A nanobody against antibiotic biosynthesis monooxygenase

Target, antibiotic biosynthesis monooxygenase: MQHVLIIHEVADYEAWKKVFDAASGIRREAGERSYQVLRYASDPNRIVHFSVWTSHAAAREFFESPRLVAIRQEAGVKAPDFIYLDELEHGTL

Starting nanobody (VHH): QVQLVESGGGLVQAEGSLRLSCLVSGDISTIFIMGWYRQAPGKQREFVARITWGDSTKYADSVRGRFTISKDNSKKTLYLQMGSLQPEDTAVYYCRLLGLNDYWGQGTQVTVSS

Predicted structure:
């Protein structure tokens, strides 16, 4: 499974979360399988979206599309970083 | 307010062709995926085809090779070209737009006679 890590600042978490939740259908259709929403312990406005995708190509097409760029700006997302990752290992201790 | 109007349905003989259209009005700035679904009498609505705003397509196995989805962004119109029609393709066909909202048309009847 291929992972995507997105780190960004949000102006208003609740407003961002409404848009994030509304986009669940299009994320699933584009290839997102599962996700976690996390925040920095020391900075409640710095949000992490860590997700599993069918492929990095599908994720790049979705997240970097001009239409999604505009939606993120309207949701108050600032300075997003998109990090595309391959899982080497996971486990439970 | 988004509105979807399907047209192009009707009665056609087996092996015939039809082209469905879905005219879109309203603000579609948050729409990513456009598609066609169908519902035969007594059955659940099923996926037929979809196209992303970036022109990536996907088809149900039952229609692959016979149907073609396309769009014209300047006319705000979604199309479904249906070829080699069979009686099993008889259904009400629905246009769908999916993004931050989920919009459905009223449907257009396609009837394929043997």
């Amino acid at each position: 499974m291929q992972h995507v890590l997105i780190i960004h600042e949000v102006a208003d978490y609740e407003a961002w979360k409404k848009v994030f939740d509304a986009a669940s259908g299009i994320r699933r259709e584009a290839g997102e399988r599962s996700y976690q929403v996390l925040r920095y312990a020391s900075d409640p406005n710095r949000i992490v979206h860590f997700s599993v995708w069918t492929s990095h190509a599908a994720a790049r097409e979705f997240f970097e599309s001009p239409r999604l760029v505009a939606i993120r700006q309207e949701a108050g997302v600032k300075a997003p970083d998109f990090i595309y990752l391959d899982e080497l290992e996971h486990g439970t201790l | 307010q988004v509105q979807l109007v399907e047209s192009g349905g009707g009665l056609v003989q087996a092996e015939g062709s039809l082209r469905l259209s879905c005219l879109v009005s309203g603000d579609i700035s948050t729409i990513f995926i456009m598609g066609w679904y169908r519902q035969a009498p007594g059955k659940q609505r099923e996926f037929v085809a979809r196209i992303t705003w970036g022109d990536s397509t996907k088809y149900a196995d039952s229609v692959r090779g016979r149907f073609t989805i396309s769009k014209d962004n300047s006319k705000k119109t979604l199309y479904l070209q249906m070829g080699s029609l069979q009686p099993e393709d008889t259904a009400v066909y629905y246009c769908r737009l999916l993004g931050l909202n989920d919009y459905w048309g009223q449907g257009t009847q396609v009837t394929v006679s043997s």

The site was mostly helical. One stretch of the target offered nonpolar Val19, Ala22, Ala23 and Ile26, followed by charged Arg28 and Glu29. Another offered Glu61, Phe62, Arg67, Leu68 and Ile71, with Ser65 in a loop. The nanobody approached with all three binding loops, CDR1 to CDR3. Residues are numbered sequentially along each chain, not by an antibody scheme.

All structures and binding effects described here came from prediction, not measurement. Each step made one or more swaps in the template, meaning the best nanobody so far.

The first step combined Ile28→Gln, Ile31→Lys and Leu100→Tyr, and computationally the variant bound less well than the template. Both CDR1 isoleucines had made backbone hydrogen bonds to target Arg67, while Leu100 in CDR3 had rested on target Val19, Ala22, Ala23 and Ile71. Lysine near an arginine, or a polar ring on that greasy patch, may have been unwelcome, but the variant had no reliable pose to confirm either.

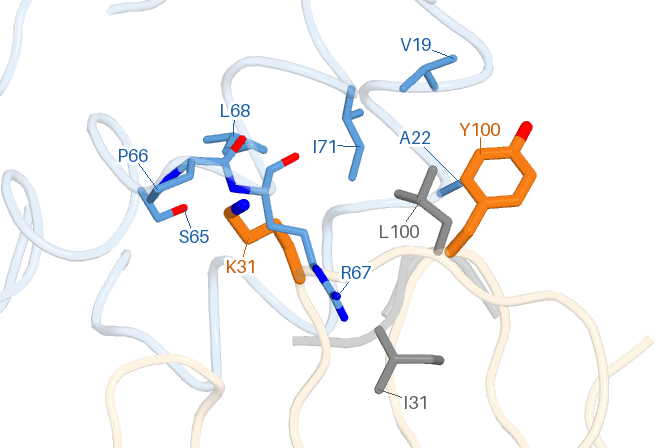
Leu100→Tyr and Ile31→Lys overlaid on the template pose near target Val19, Ala22, Arg67 and Ile71, with old side chains gray, new ones orange and target residues blue. The close-ups each come from a single predicted structure, whose polar contacts are dashed; a bond that most other predictions lack is treated as absent in the text.

Ser29→Asn, Phe32→Leu and Gly99→Pro together were predicted to disfavor complex formation strongly. Ser29 had shared a backbone hydrogen bond with target Arg67, Phe32 had lain against target Ile26, Phe62 and Arg67, and Gly99 had grazed target Ala22 and Ile26. The new placement was uncertain. Leucine offers less surface than phenylalanine and proline restricts a loop, so either could have contributed.

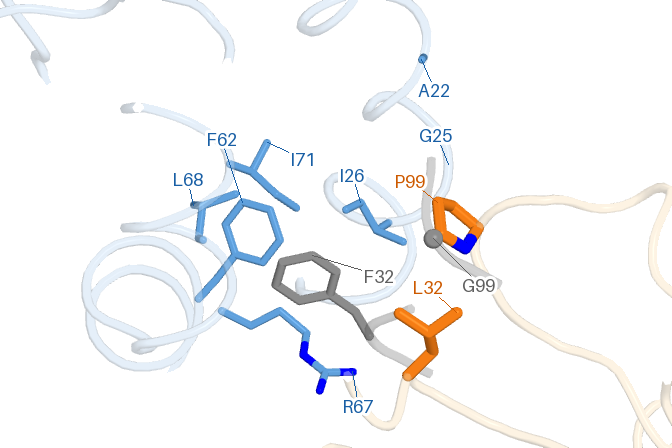
Phe32→Leu and Gly99→Pro overlaid on the template pose, with target Ala22, Ile26, Phe62 and Arg67.

With Phe32→Trp, Gly99→Val and Leu100→Tyr in place, the template was expected to remain much the better binder. All three swaps added bulk at positions that touched the target's nonpolar face. Crowding was plausible, although no dependable complex emerged and no single swap could be blamed.

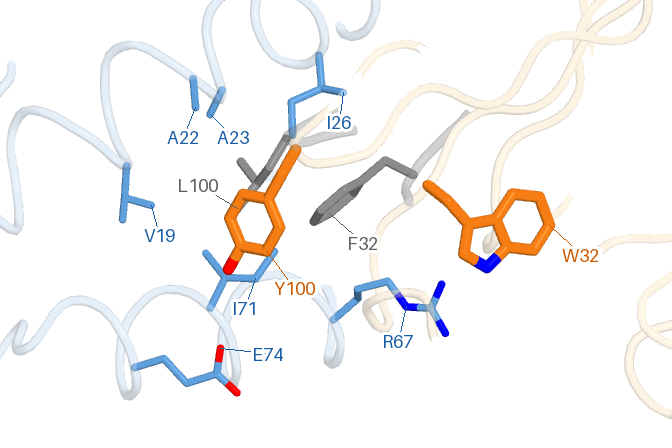
Leu100→Tyr and Phe32→Trp overlaid on the template pose, with target Val19, Ala22, Ile26, Arg67 and Ile71.

For Leu100→Met alone, binding was expected to be weaker than the template's. Methionine is also hydrophobic, yet its seating on the patch around target Ala22, Ala23 and Ile71 could not be established. The patch apparently rewarded leucine's particular shape over a longer, more flexible chain.

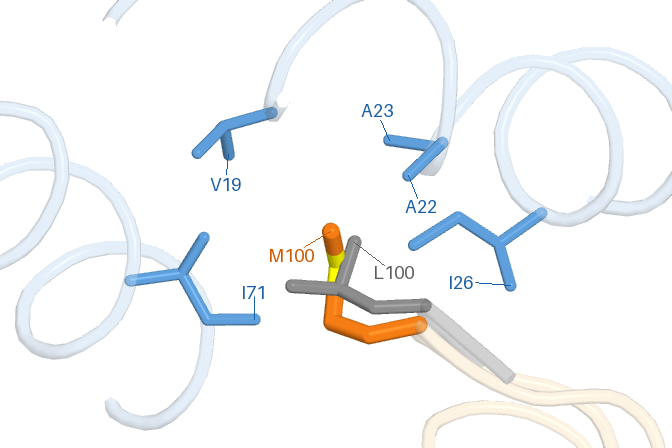
Leu100→Met with target Val19, Ala22, Ala23, Ile26 and Ile71.

Ser29→Lys, Thr30→Ile and Gly54→Lys were modeled together and appeared to impair binding. Thr30 had leaned on target Ile71, whereas Gly54 in CDR2 had made no lasting contact. The variant's position was unresolved, but a lysine replacing Ser29 would have brought positive charge close to target Arg67, a possible source of repulsion.

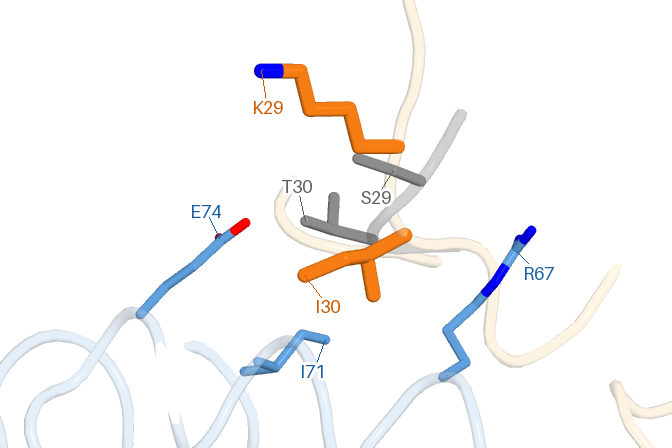
Thr30→Ile and Ser29→Lys overlaid on the template pose, with target Arg67, Ile71 and Glu74.

Versus the template, the variant with Ser29→Gly, Ile33→Val and Leu100→Ile was predicted to be a far weaker binder. Ile33 had touched target Ile26 and Glu29, and valine shortened its reach. Isoleucine moved the branch point at position 100, and glycine may have loosened CDR1 beside target Arg67. These modest changes together left no trustworthy pose.

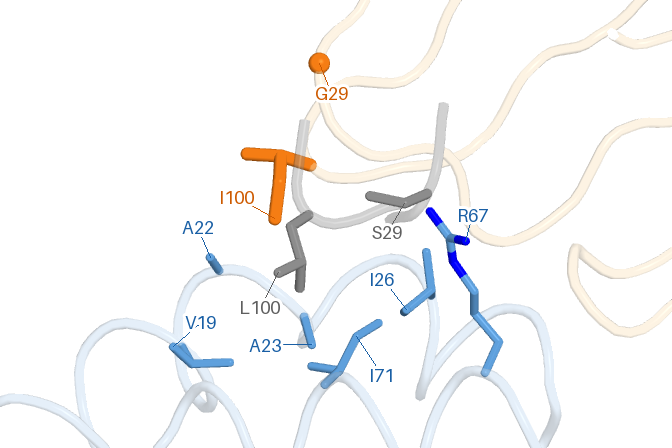
Leu100→Ile and Ser29→Gly with target Val19, Ala22, Ala23, Arg67 and Ile71.

Computationally, the nanobody carrying Ile31→Leu, Gly54→Asn and Leu98→Met compared unfavorably with the template. Leu98 in CDR3 had covered target Ile26, and Ile31 had held a backbone bond to target Arg67. Both replacements stayed hydrophobic, which hinted that shape mattered, but the asparagine confounded the comparison and the new contacts were unclear.

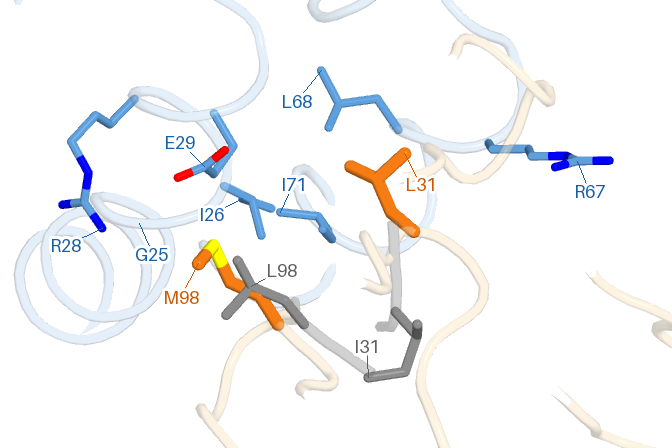
Ile31→Leu and Leu98→Met with target Ile26, Glu29, Arg67 and Ile71.

Thr30→Gly, Phe32→Trp and Gly54→Lys jointly disfavored complex formation in the model. Glycine removed the side chain that had met target Ile71, tryptophan enlarged the ring facing target Ile26 and Phe62, and lysine added charge to CDR2. Without a settled pose, their effects could not be separated.

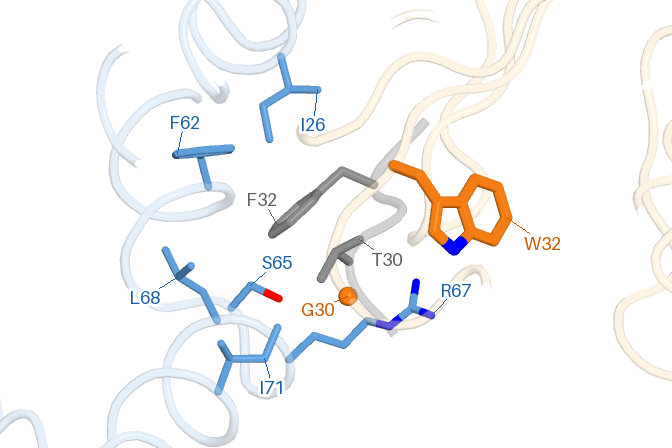
Phe32→Trp and Thr30→Gly with target Ile26, Phe62, Arg67, Leu68 and Ile71.

When Thr30→Gly was made by itself, the template was still predicted to be the better binder. The variant could not be placed with confidence, and the cost presumably came from lost packing on target Ile71 or a floppier CDR1. This swap might therefore have accounted for the preceding result without any harm from its companions.

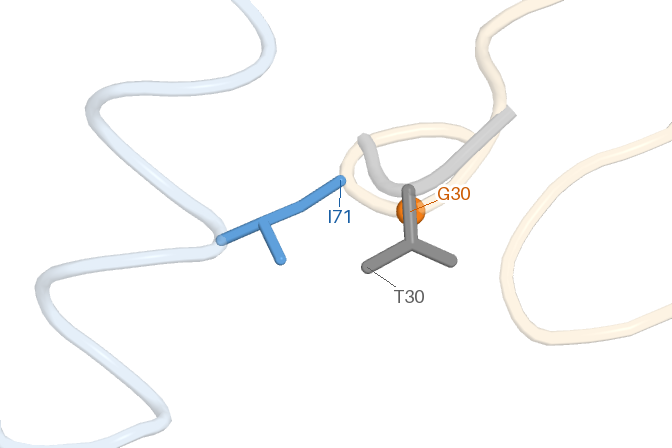
Thr30→Gly beside target Ile71.

For the Gly54→Glu variant, binding was expected to be stronger than the template's. Where glycine had made no steady contact, glutamate lay against target Ser65 and Pro66 and formed a hydrogen bond to the backbone of target Arg67. Backbone NH groups near the start of a helix often lack partners, which may explain why a carboxylate suited this spot. The variant became the template.

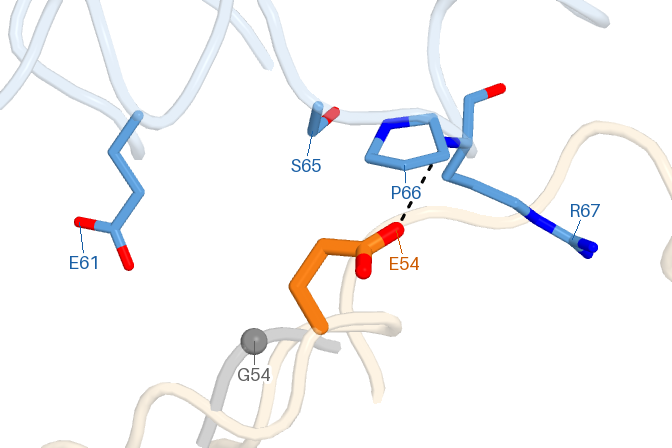
Gly54→Glu with target Glu61, Ser65, Pro66 and Arg67.

Ile28→Ser, Ser56→Thr and Arg96→Pro were modeled next and appeared to impair binding severely. In the new template, Ile28 made a backbone bond to target Arg67, Ser56 in CDR2 hydrogen-bonded to target Glu61, and Arg96 just brushed target Glu29. No credible pose remained. Proline at the base of CDR3 could have distorted that loop, though it was not tested alone.

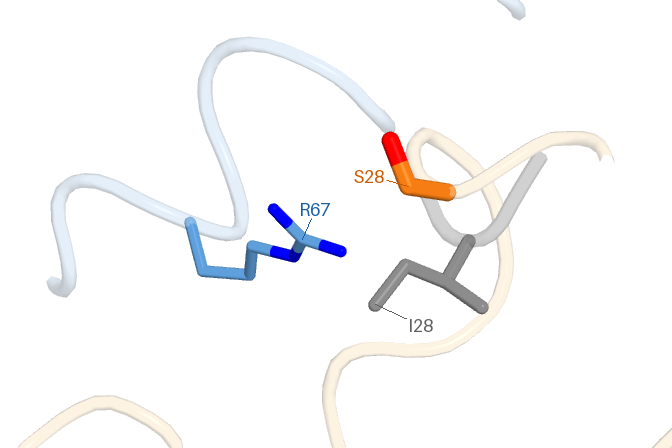
Ile28→Ser overlaid on the template pose beside target Arg67.

Versus the template, the Arg96→Tyr variant was a much weaker binder by prediction, and its docking was indeterminate. The arginine's faint contact with target Glu29 did not explain so large an effect. It may have supplied longer-range attraction or supported the shape of CDR3, and both tyrosine and the earlier proline could have undone either role.

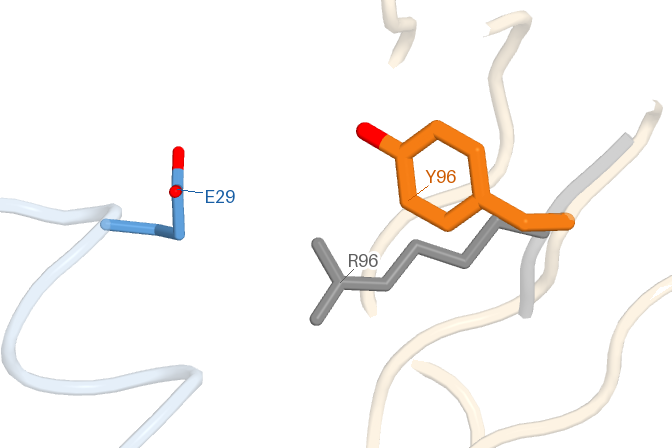
Arg96→Tyr beside target Glu29.

Computationally, the nanobody carrying Ser29→Thr, Phe32→Trp and Glu54→Ser bound more favorably than the template. Trp32 kept phenylalanine's contacts with target Ile26, Phe62 and Arg67 and extended to target Ser65, Leu68 and Ile71, as a broader ring could in a largely nonpolar hollow. Ser54 gave up glutamate's contacts and instead nestled against target Glu61, hydrogen-bonding to it. Thr29 only skimmed target Arg67, without serine's backbone bond.

Elsewhere, binder Arg50 regained the salt bridge to target Glu29 seen in the starting design, and binder Trp53 picked up target Ala30 and Glu61. In exchange, Ile28 lost its bond to target Arg67, Ile33 left target Ile26, and Leu100 left target Val19. Tryptophan's wider packing was an attractive explanation, but it was never isolated and had also appeared in two losing combinations. All three swaps passed into the template.

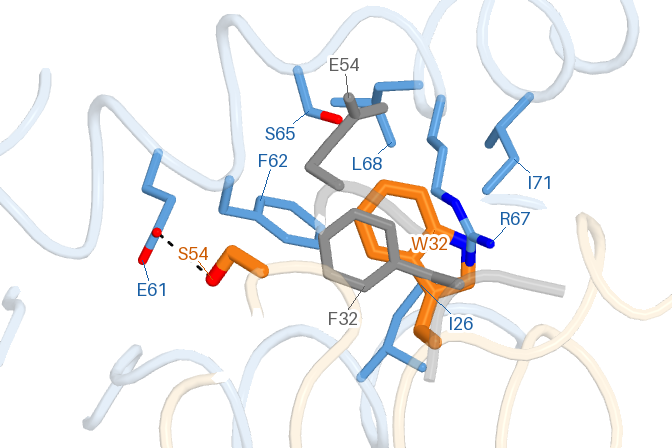
Phe32→Trp and Glu54→Ser with target Ile26, Glu61, Phe62, Arg67, Leu68 and Ile71.

Ile33→Ser, Arg50→Glu and Leu100→Phe were predicted to disfavor complex formation heavily. Ile33 and Arg50 had both engaged target Glu29, and reversing the charge at position 50 would have replaced a salt bridge with repulsion. That was the most obvious suspect, though the pose was undefined and phenylalanine might also have crowded target Ala22 and Ala23.

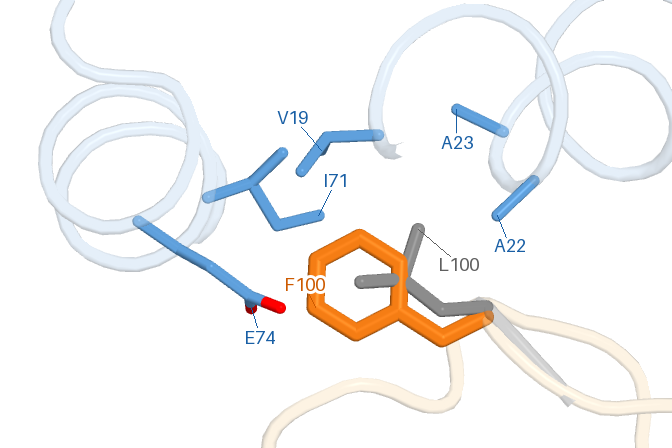
Leu100→Phe overlaid on the template pose, with target Val19, Ala22, Ala23, Ile71 and Glu74.

With Ser54→Ile, Leu98→Asp and Gly99→Lys, the template was expected to remain the better binder by a wide margin. Isoleucine could not reproduce serine's hydrogen bond to target Glu61. The other swaps put charges where CDR3 had met target Ala22, Gly25 and Ile26, a surface ill suited to compensate them for lost water. No firm pose was available to test this reading.

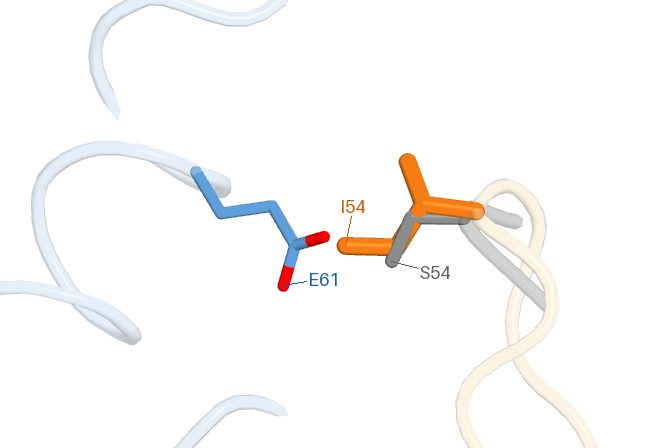
Ser54→Ile overlaid on the template pose beside target Glu61.

For the variant with Trp32→Tyr, Trp53→Tyr and Ser54→Tyr, predicted binding was far weaker than the template's. Trp53 had spread over target Ala30, Glu61, Phe62 and Arg67, sharing the last two with Trp32. Tyrosines would have offered less nonpolar surface at both positions and much more bulk at 54. The complex was left in doubt, suggesting that aromatic character alone was insufficient.

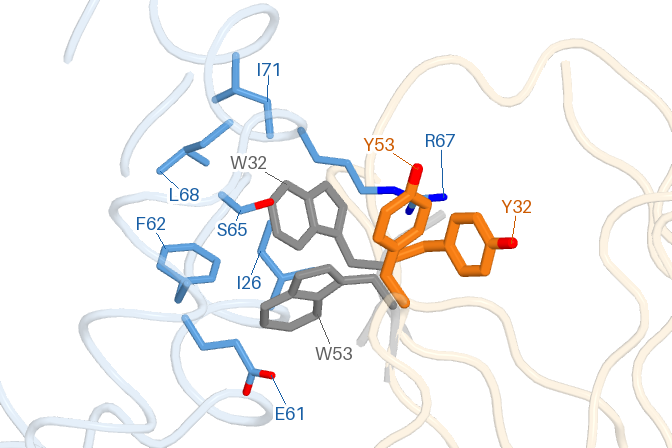
Trp32→Tyr and Trp53→Tyr overlaid on the template pose, with target Ile26, Glu61, Phe62, Arg67 and Leu68.

Ile28→Val, Thr29→Glu and Leu100→Phe, modeled together, appeared to impair binding greatly. The two CDR1 residues had been only lightly in touch with target Arg67, and offering it a glutamate produced no convincing complex. Leu100 had the more substantial contacts to lose, on target Ala22, Ala23 and Ile71, so an oversized ring there was a reasonable but unproven cause.

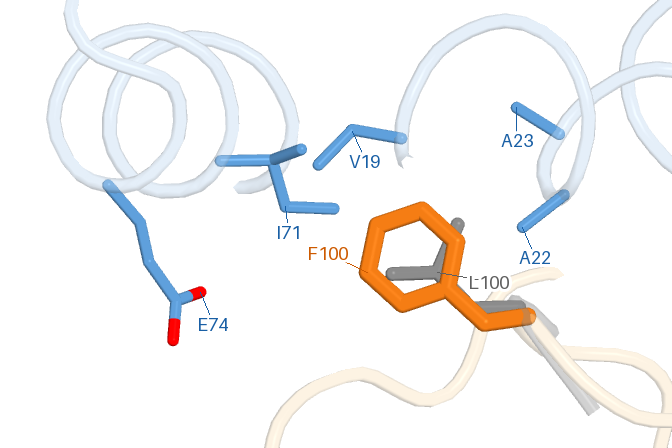
Leu100→Phe with target Val19, Ala22, Ala23, Ile71 and Glu74.

Versus the template, the variant with Ile28→Tyr, Ser56→Arg and Asn101→Lys was predicted to be the stronger binder. Ser56 had by then no steady partner, whereas the longer, positive arginine formed a salt bridge with target Glu61. Tyr28 grazed target Arg67 as isoleucine had, and position 101 had no lasting contact before or after. The bridge was the likeliest source of the gain, although no variant isolated it. All three swaps were kept.

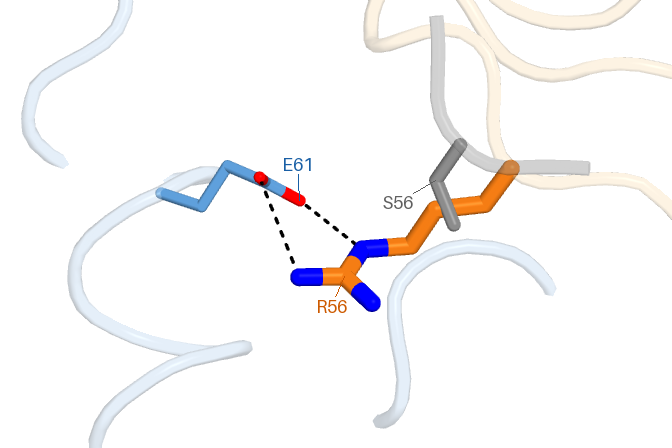
Ser56→Arg beside target Glu61.

That variant was the best overall, with predicted binding far better than the starting nanobody's and an interface modeled with moderate confidence. It differed from the start by Ile28→Tyr, Ser29→Thr, Phe32→Trp, Gly54→Ser, Ser56→Arg and Asn101→Lys.

Final nanobody: QVQLVESGGGLVQAEGSLRLSCLVSGDYTTIWIMGWYRQAPGKQREFVARITWSDRTKYADSVRGRFTISKDNSKKTLYLQMGSLQPEDTAVYYCRLLGLKDYWGQGTQVTVSS

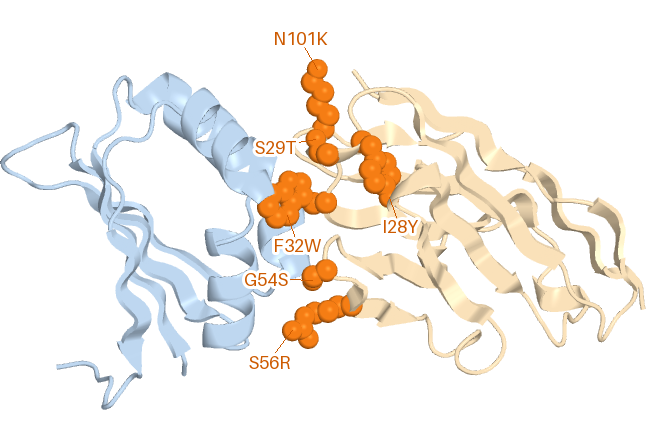
The whole final complex, with the target pale blue, the nanobody pale orange and side chains that differ from the start as orange spheres.

The predictions favored a nonpolar core flanked by partners for the target's glutamates. At the center, binder Trp32 and Trp53 provided broad rings against target Phe62 and Arg67, with Trp32 also reaching target Ile26, Leu68 and Ile71. Leucines suited binder positions 98 and 100, the former on target Gly25 and Ile26, the latter on target Ala22, Ala23 and Ile71. Target Glu29 was met by binder Arg50 and Ile33, and target Glu61 by arginine at 56 and a small hydrogen-bonding side chain at 54. In the final model, binder Thr29 and Ile31 held target Arg67 through backbone hydrogen bonds.

The clearest things to avoid, each predicted to weaken binding on its own, were methionine at binder position 100, glycine at 30 and tyrosine at 96. Arginine at 96 was preferred even though it ended up near the like charge of target Arg28. Combined swaps argued more tentatively against rings at 100, any replacement of Gly99, charge at 98, an acid at 50 and tyrosines in place of the central tryptophans.